Mutating a minibinder against the flagellar export chaperone FliS

The target is the flagellar export chaperone FliS from Cellvibrionaceae: MSIAVTQAAVTMEDAGEELTPHQVIQLLLDGALERLDQAALQLRCGREQEAGKLMGKAIGIINGLRESLDFDRGGEMAVKLDTLYGYLIRRLSEAEVDTGEFVLAESCKMLGELKAGWDDMAA

The starting binder is a 92-residue miniprotein: DNVIIASNHMINEVILFYLLIYLKVGDDELVRAFNELMAKLQEIKARDLSREEKRELYLEALREFARKVRELYDDPEIDAILEMMENVIRRF

Backbone model:
């Protein structure tokens, strides 16, 4: 198993293409969701500084996804995604100790629904 | 279907692969280096040059970014992502 996976990775690097943009976006959405889930856990455990660091990392990913949008090709969908990403960034950035768990739960739900839709699309 | 919009533009794809590096390490030096790269790519995009001439300048700019990132991090996964970014530009 692990040796075969290692050789497959080397082969993909030799070919010069490992991931498609669809797959990259899947990884980025997963990465942001994981950090928001971990932030919620840390906040429930009273570790506010650690939760803030995780939220900050997720904001960075979401902001980058927002900046990668192509409005010329995406039309109305790109506008909707821009609005969603902007909302998430604002909510996460303005979250306070007493609202943080709600904001994280809301953000995880919204981003999770986006990821589910993204995963259902053809690669 | 329209959600795949970011995947078709060379500069947008460079941003996406960069975010995989940002996910791993995400510090201020990386962000500054990437902002410099983006400024160079946008400047090249605006010039009245052939596609072939732009591709060569894009590659030079990316290789400069890659040298900075390799100086900051000794990580084979980051090296692999940098190669993917270079390939995005080679296909331009």
């Amino acid at each position: 198993m692990s040796i075969a996976v290692t050789q497959a990775a080397v082969t993909m690097e030799d070919a010069g293409e490992e991931l498609t943009p669809h797959q990259v976006i899947q990884l980025l959405l997963d990465g942001a969701l994981e950090r928001l889930d971990q932030a919620a856990l840390q906040l429930r455990c009273g570790r506010e500084q650690e939760a803030g660091k995780l939220m900050g990392k997720a904001i960075g990913i979401i902001n980058g996804l927002r900046e990668s949008l192509d409005f010329d090709r995406g039309g109305e969908m790109a506008v909707k995604l821009d609005t969603l990403y902007g909302y998430l960034i604002r909510r996460l950035s303005e979250a306070e100790v007493d609202t943080g768990e709600f904001v994280l739960a809301e953000s995880c739900k919204m981003l999770g629904e986006l990821k589910a839709g993204w995963d259902d699309m053809a690669a | 279907d329209n959600v795949i919009i970011a995947s078709n533009h060379m500069i947008n794809e460079v941003i996406l692969f960069y975010l995989l590096i940002y996910l791993k390490v995400g510090d201020d030096e990386l962000v500054r280096a990437f902002n410099e790269l983006m400024a160079k790519l946008q400047e090249i995009k605006a010039r009245d040059l052939s596609r072939e001439e732009k591709r060569e300048l894009y590659l030079e700019a990316l290789r400069e970014f890659a040298r900075k990132v390799r100086e900051l991090y000794d990580d084979p996964e980051i090296d692999a992502i940098l190669e993917m970014m270079e390939n995005v530009i080679r296909r331009f």

All structures here were computed, as was every verdict on whether a mutation strengthened, weakened or preserved binding; nothing was measured.

Mutant 1. Changing glycine 26 to aspartate, in the loop after the binder's first helix, greatly improved predicted binding. Like the glycine, Asp26 only grazed target Lys57. However, binder Tyr22 and Val25 gained backbone hydrogen bonds to that lysine, and binder Leu16 reached target Pro21. Replacing a flexible glycine may have steadied the loop, with the negative charge suiting the nearby lysine. This mutant became the incumbent.

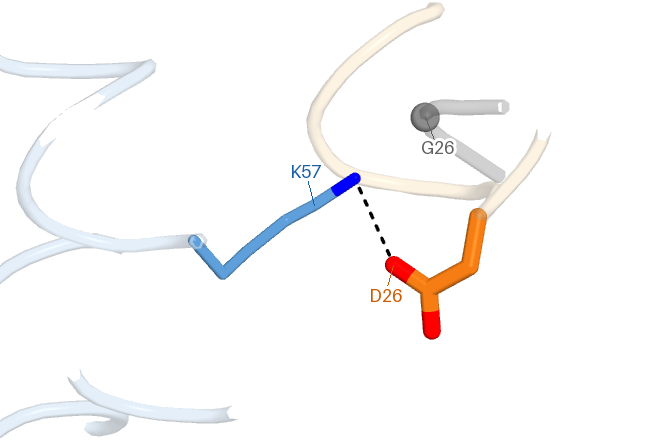
Glycine 26 to aspartate beside target Lys57, with the old side chain gray, the new one orange and target residues blue. Only one of the repeated predictions is pictured each time, with dashes for its possible hydrogen bonds; the text counts only contacts that most of the models share.

Mutant 2. Mutating leucine 23 to glutamate, near the end of helix 1, sharply reduced predicted binding. The leucine had rested against target Val5, Gly31, Arg35 and Ile61, with a backbone hydrogen bond to Arg35. With glutamate, the binder could not be placed reliably. Burying a charge on this largely nonpolar patch probably cost more than the neighboring arginine could repay.

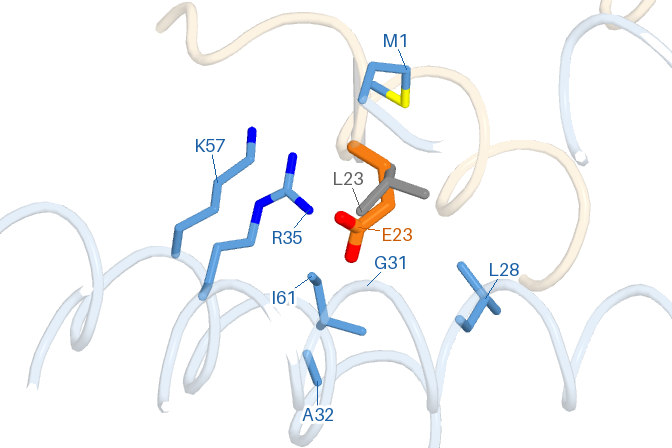
Leucine 23 to glutamate, laid onto the earlier pose, near target Leu28, Gly31, Arg35 and Ile61.

Mutant 3. With leucine 23 changed to methionine, predicted affinity increased. Met23 kept the contacts with target Gly31 and Ile61 and the hydrogen bond to Arg35, and it reached Leu28 while giving up close contact with Val5 and Arg35. Elsewhere, binder Asn87 met target Glu18, and binder Leu16 left target Pro21. A flexible, unbranched hydrophobic chain may fit this patch better. Met23 was carried forward.

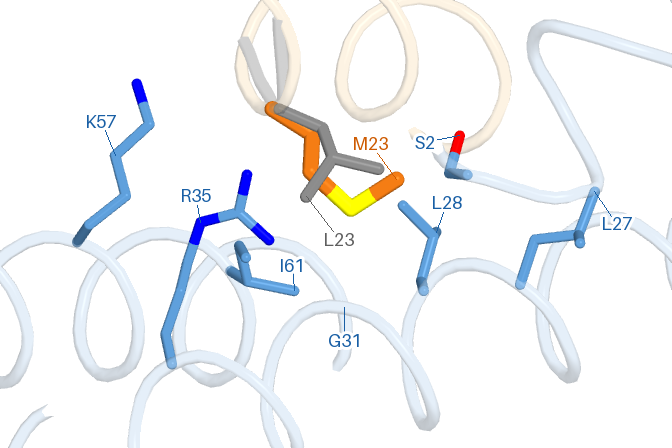
Leucine 23 to methionine among target Leu28, Gly31, Arg35 and Ile61.

Mutant 4. Two mutations in helix 1, isoleucine 5 to leucine and glutamate 13 to tryptophan, gave a poorer predicted binder than the incumbent. Ile5 had touched target Arg73, whereas Leu5 found no stable partner. Trp13 kept the glutamate's contact with target Pro21 and added Val24, but binder Phe17 lost Val24 and binder Asn87 lost target Glu18. The bulky ring may have displaced its neighbor, although neither mutation was tested alone.

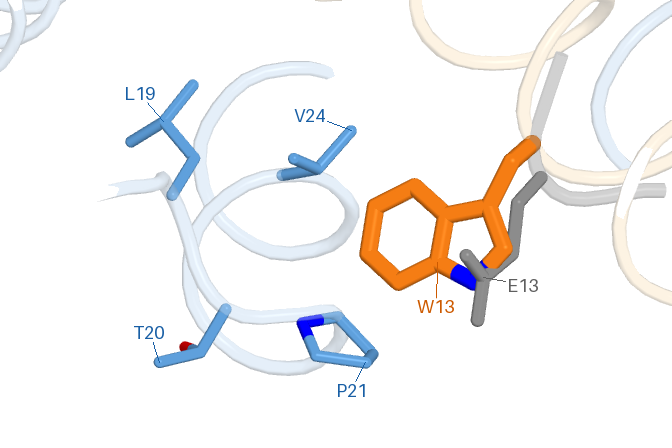
Glutamate 13 to tryptophan beside target Pro21 and Val24.

Mutant 5. Replacing phenylalanine 17 with arginine, also in helix 1, decreased predicted affinity. The ring had lain against target Leu19 and Val24. Arg17 still touched Val24 and hydrogen bonded to the backbone of target Leu19, but the binder shifted. It gained contacts with target Ile61, Leu65 and Glu67, while losing others at Glu18, Leu19 and Pro21. A charged side chain seems ill suited to these hydrophobic neighbors.

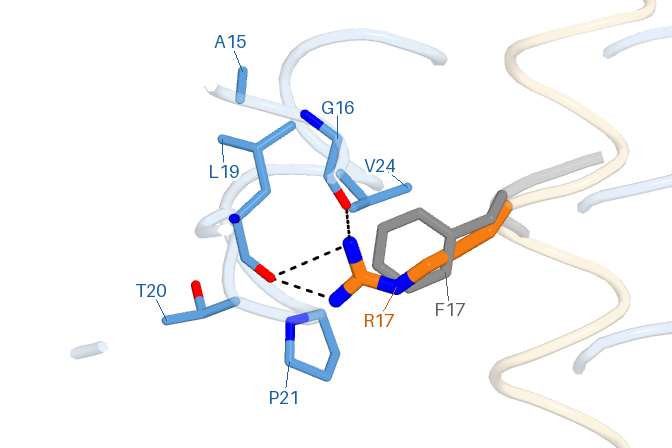
Phenylalanine 17 to arginine near target Leu19, Pro21 and Val24.

Mutant 6. Combining isoleucine 15 to arginine in helix 1 with methionine 84 to glutamine in helix 4 improved predicted binding. Ile15 had touched target Ser68; Arg15 lay along Gly64 and Glu67, forming a salt bridge with Glu67 and a hydrogen bond to its backbone. Met84 had touched target Leu19; Gln84 hydrogen bonded to that residue's backbone and contacted Glu18. Binder Asn12 also gained hydrogen bonds to the backbone of target Ser68 and Leu69. Both mutations supplied plausible polar partners, so the credit could not be divided. The pair entered the incumbent.

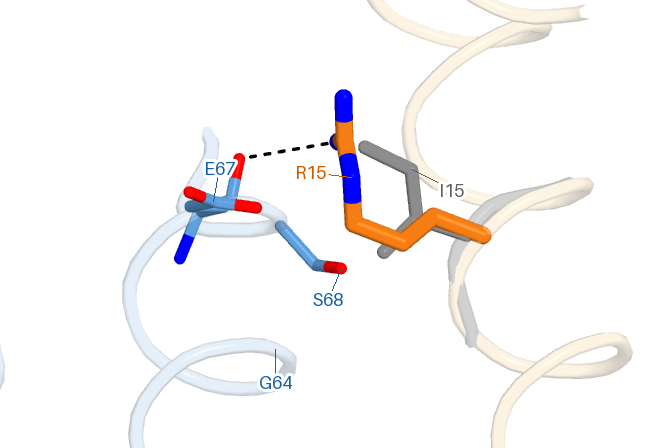
Isoleucine 15 to arginine beside target Gly64, Glu67 and Ser68.

Mutant 7. Changing lysine 24 to glutamine, at the end of helix 1, left predicted binding essentially unchanged. Gln24 settled against target Val5, which the lysine had only brushed. This peripheral contact apparently mattered little, and Lys24 stayed.

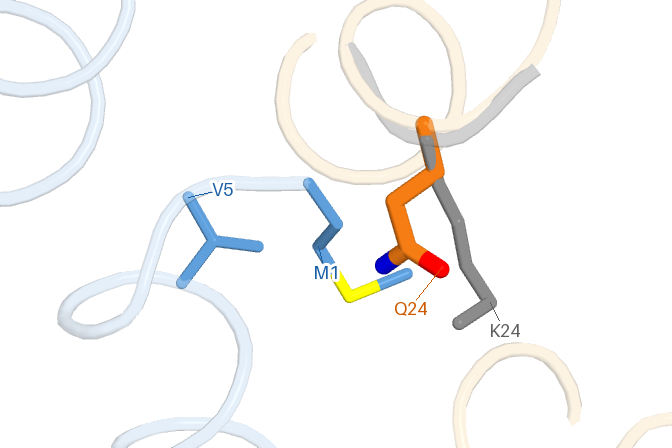
Lysine 24 to glutamine near target Met1 and Val5.

Mutant 8. The mutant carrying tyrosine 22 to aspartate, in helix 1, scored below the incumbent. Tyr22 had covered target Lys57, Gly60 and Ile61, with a backbone hydrogen bond to Lys57. Asp22 made no lasting contact, and binder Val25 lost its own bond to Lys57, although binder Asp26 gained a salt bridge there. Glycine leaves a flat spot on a helix, which a ring can cover and a short carboxylate probably cannot.

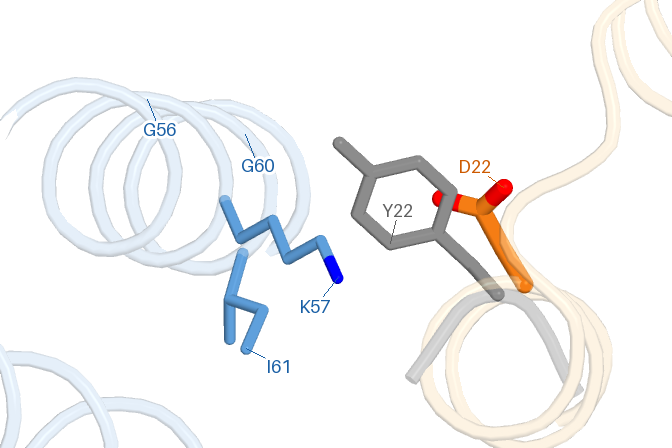
Tyrosine 22 to aspartate opposite target Lys57, Gly60 and Ile61.

Mutant 9. Isoleucine 5 to valine in helix 1, together with glutamate 77 to lysine in helix 4, made no clear difference to predicted affinity. Binder Val5 touched target Asp72 as the isoleucine had, while Lys77 dropped the glutamate's contact with target Ala9. That contact looked dispensable, unless the two effects cancelled. Neither mutation was kept.

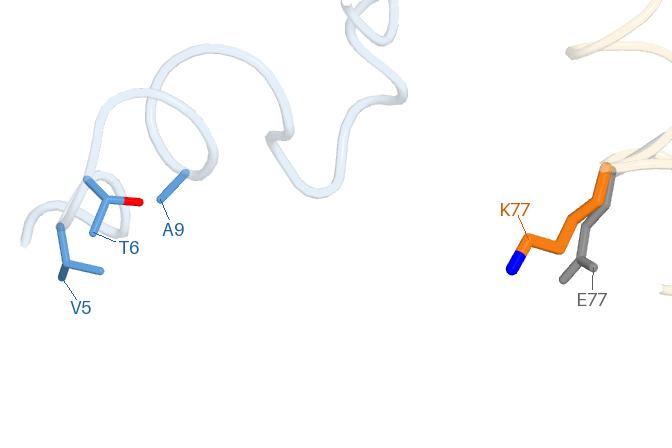
Glutamate 77 to lysine near target Val5, Thr6 and Ala9.

Mutant 10. Predicted binding was reduced when glutamate 77 to asparagine was paired with glutamine 84 to leucine, both in helix 4. Asn77 lost target Ala9. Leu84 only skimmed target Leu19, giving up the glutamine's hydrogen bond to that backbone and its contact with Glu18. Because losing Ala9 was tolerated in mutant 9, position 84 is the likelier cause, though it was not isolated.

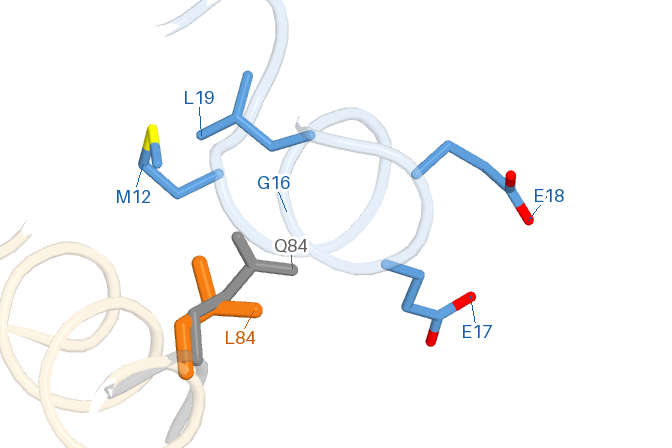
Glutamine 84 to leucine beside target Glu18 and Leu19.

Mutant 11. Leucine 16 to isoleucine plus methionine 23 to arginine, both in helix 1, produced a far poorer predicted binder. Leu16 had contacted target Ile25 and Ser68, and Met23 had occupied the patch around target Gly31. The binder now docked differently, with Ile16 against target Met77 and Leu81, and Arg23 against target Tyr87. As in mutant 2, a charge at position 23 may have been intolerable, here with possible repulsion from target Arg35, but Ile16 could also have contributed.

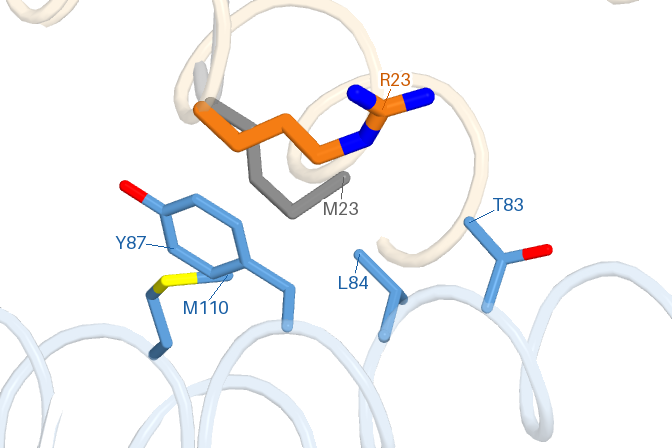
Methionine 23 to arginine, with the old binder laid onto the new pose, near target Thr83, Leu84, Tyr87 and Met110.

Mutant 12. Pairing leucine 16 to isoleucine with leucine 19 to tyrosine, one helical turn apart, decreased predicted affinity. Ile16 touched target Pro21 and Val24 in place of Ile25 and Ser68. Tyr19 kept the leucine's contacts with target Leu28 and Gly64, but binder Arg15 lost Gly64 and binder Ile5 lost target Asp72. Either isoleucine's branching near the backbone or tyrosine's bulk may have spoiled the fit. The milder loss than in mutant 11 suggests that Arg23 had added to the damage there.

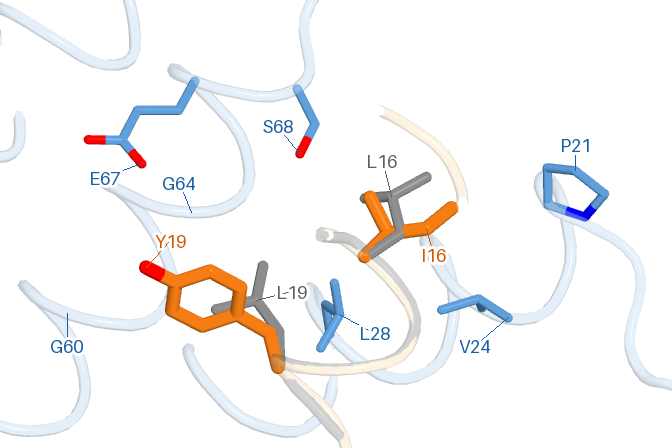
Leucine 16 to isoleucine and leucine 19 to tyrosine, facing target Pro21, Val24, Leu28 and Gly64.

Mutant 13. With phenylalanine 17 changed to leucine, predicted binding was about the same. Leu17 lost target Leu19 and made only glancing contact with Val24, and the binder's contacts with target Pro21, Leu69 and Asp72 also lapsed. Set beside mutant 5, this suggests that nonpolar character matters more here than the ring itself. The incumbent kept Phe17.

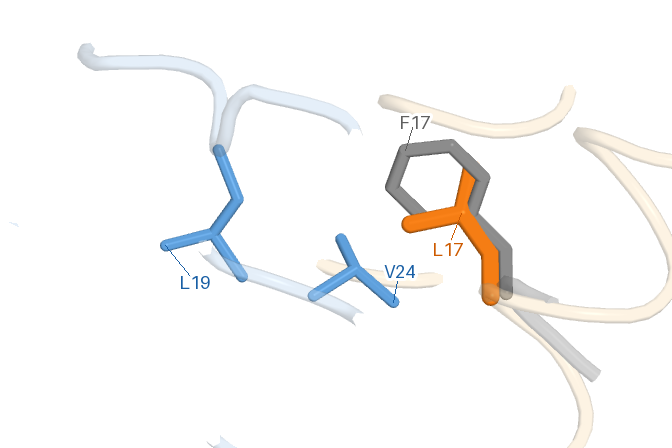
Phenylalanine 17 to leucine beside target Leu19 and Val24.

Mutant 14. Mutating leucine 16 to phenylalanine put the design far below the incumbent in predicted binding. Phe16 retained target Ile25 and Ser68 and added Leu65, and binder Arg15 gained a hydrogen bond to Ser68. Meanwhile, binder Ile5, Asn12 and Phe17 lost contacts with target Asp72, Leu69 and Leu19, respectively. The ring may have been too large for this central site, though the contacts alone do not explain so large a drop.

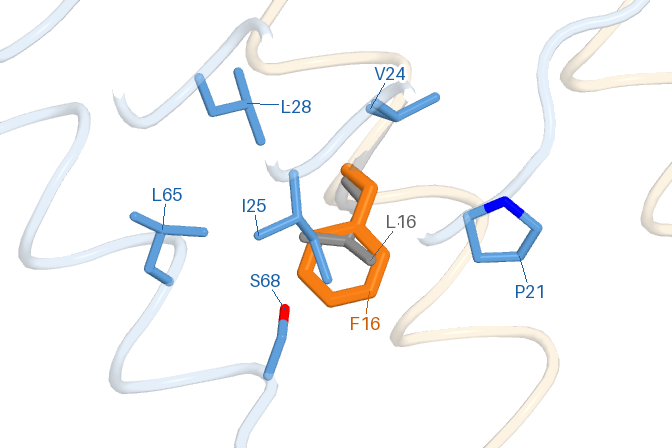
Leucine 16 to phenylalanine among target Ile25, Leu28, Leu65 and Ser68.

Mutant 15. Swapping isoleucine 81 for leucine in helix 4 left predicted affinity effectively level. Ile81 had only brushed target Met12, and Leu81 made no consistent contact, so there was probably little to lose. The mutation was not retained.

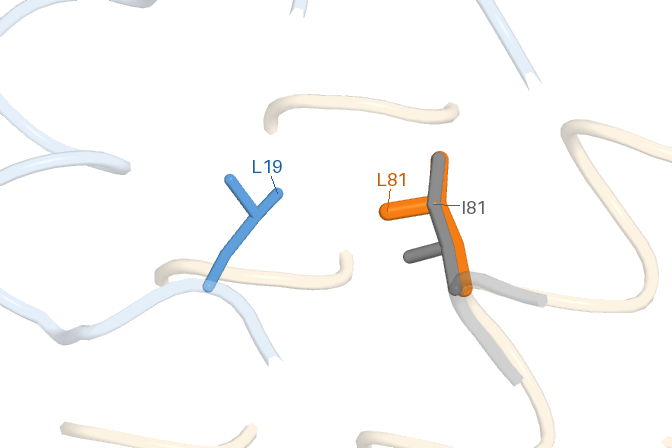
Isoleucine 81 to leucine near target Leu19.

Mutant 16. Asparagine 12 to leucine and tyrosine 22 to phenylalanine, both in helix 1, together reduced predicted binding. Phe22 reproduced the tyrosine's contacts. Leu12 touched target Ser68 and Asp70 but could not make the asparagine's hydrogen bonds to the backbone of Ser68 and Leu69, and binder Arg15 lost its bond to the backbone of target Glu67. This points toward position 12, although the missing tyrosine hydroxyl cannot be ruled out.

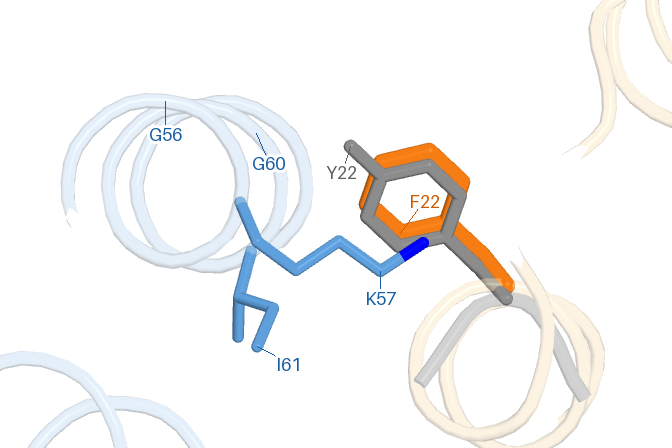
Tyrosine 22 to phenylalanine against target Lys57, Gly60 and Ile61.

The best design was mutant 6, which carried Arg15, Met23, Asp26 and Gln84. It was a far better predicted binder than the start, with a confidently modelled interface.

Its sequence is: DNVIIASNHMINEVRLFYLLIYMKVDDDELVRAFNELMAKLQEIKARDLSREEKRELYLEALREFARKVRELYDDPEIDAILEQMENVIRRF

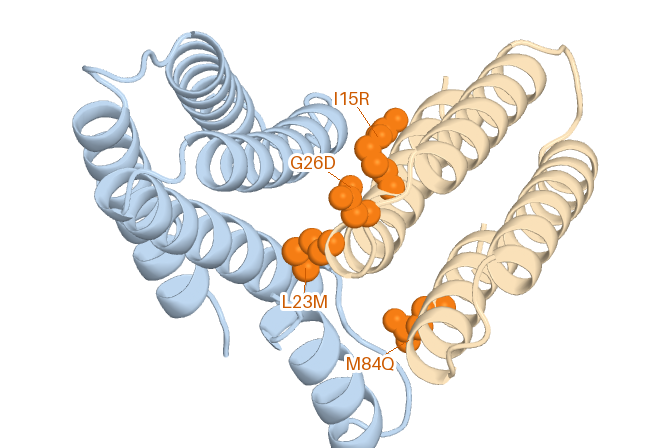
The final complex, with the target pale blue, the binder pale orange and the side chains that differ from the start as orange spheres.

Against FliS, the predictions favor a binder helix that presents medium-sized hydrophobic side chains to target Val24, Ile25, Leu27, Leu28, Gly31 and Ile61. Binder Leu16, Leu19, Leu20 and Met23 form this core, although Leu20 was never varied. They also favor a nonpolar residue at binder position 17, a ring at 22 over target Gly60, and aspartate over glycine at 26, near target Lys57.

Around the core, the models favor polar partners: binder Asn12 for the backbone of target Ser68 and Leu69, Arg15 for target Glu67, and Gln84 for the backbone of target Leu19. The evidence for these three comes only from paired mutations. Binder positions 5, 24, 77 and 81 appear more tolerant. The predictions argue against charge at 17, 22 or 23 and a bulky ring at 16, and, less firmly, against larger rings at 13 and 19 or trading the hydrogen bonds at 12 and 84 for hydrophobic contact.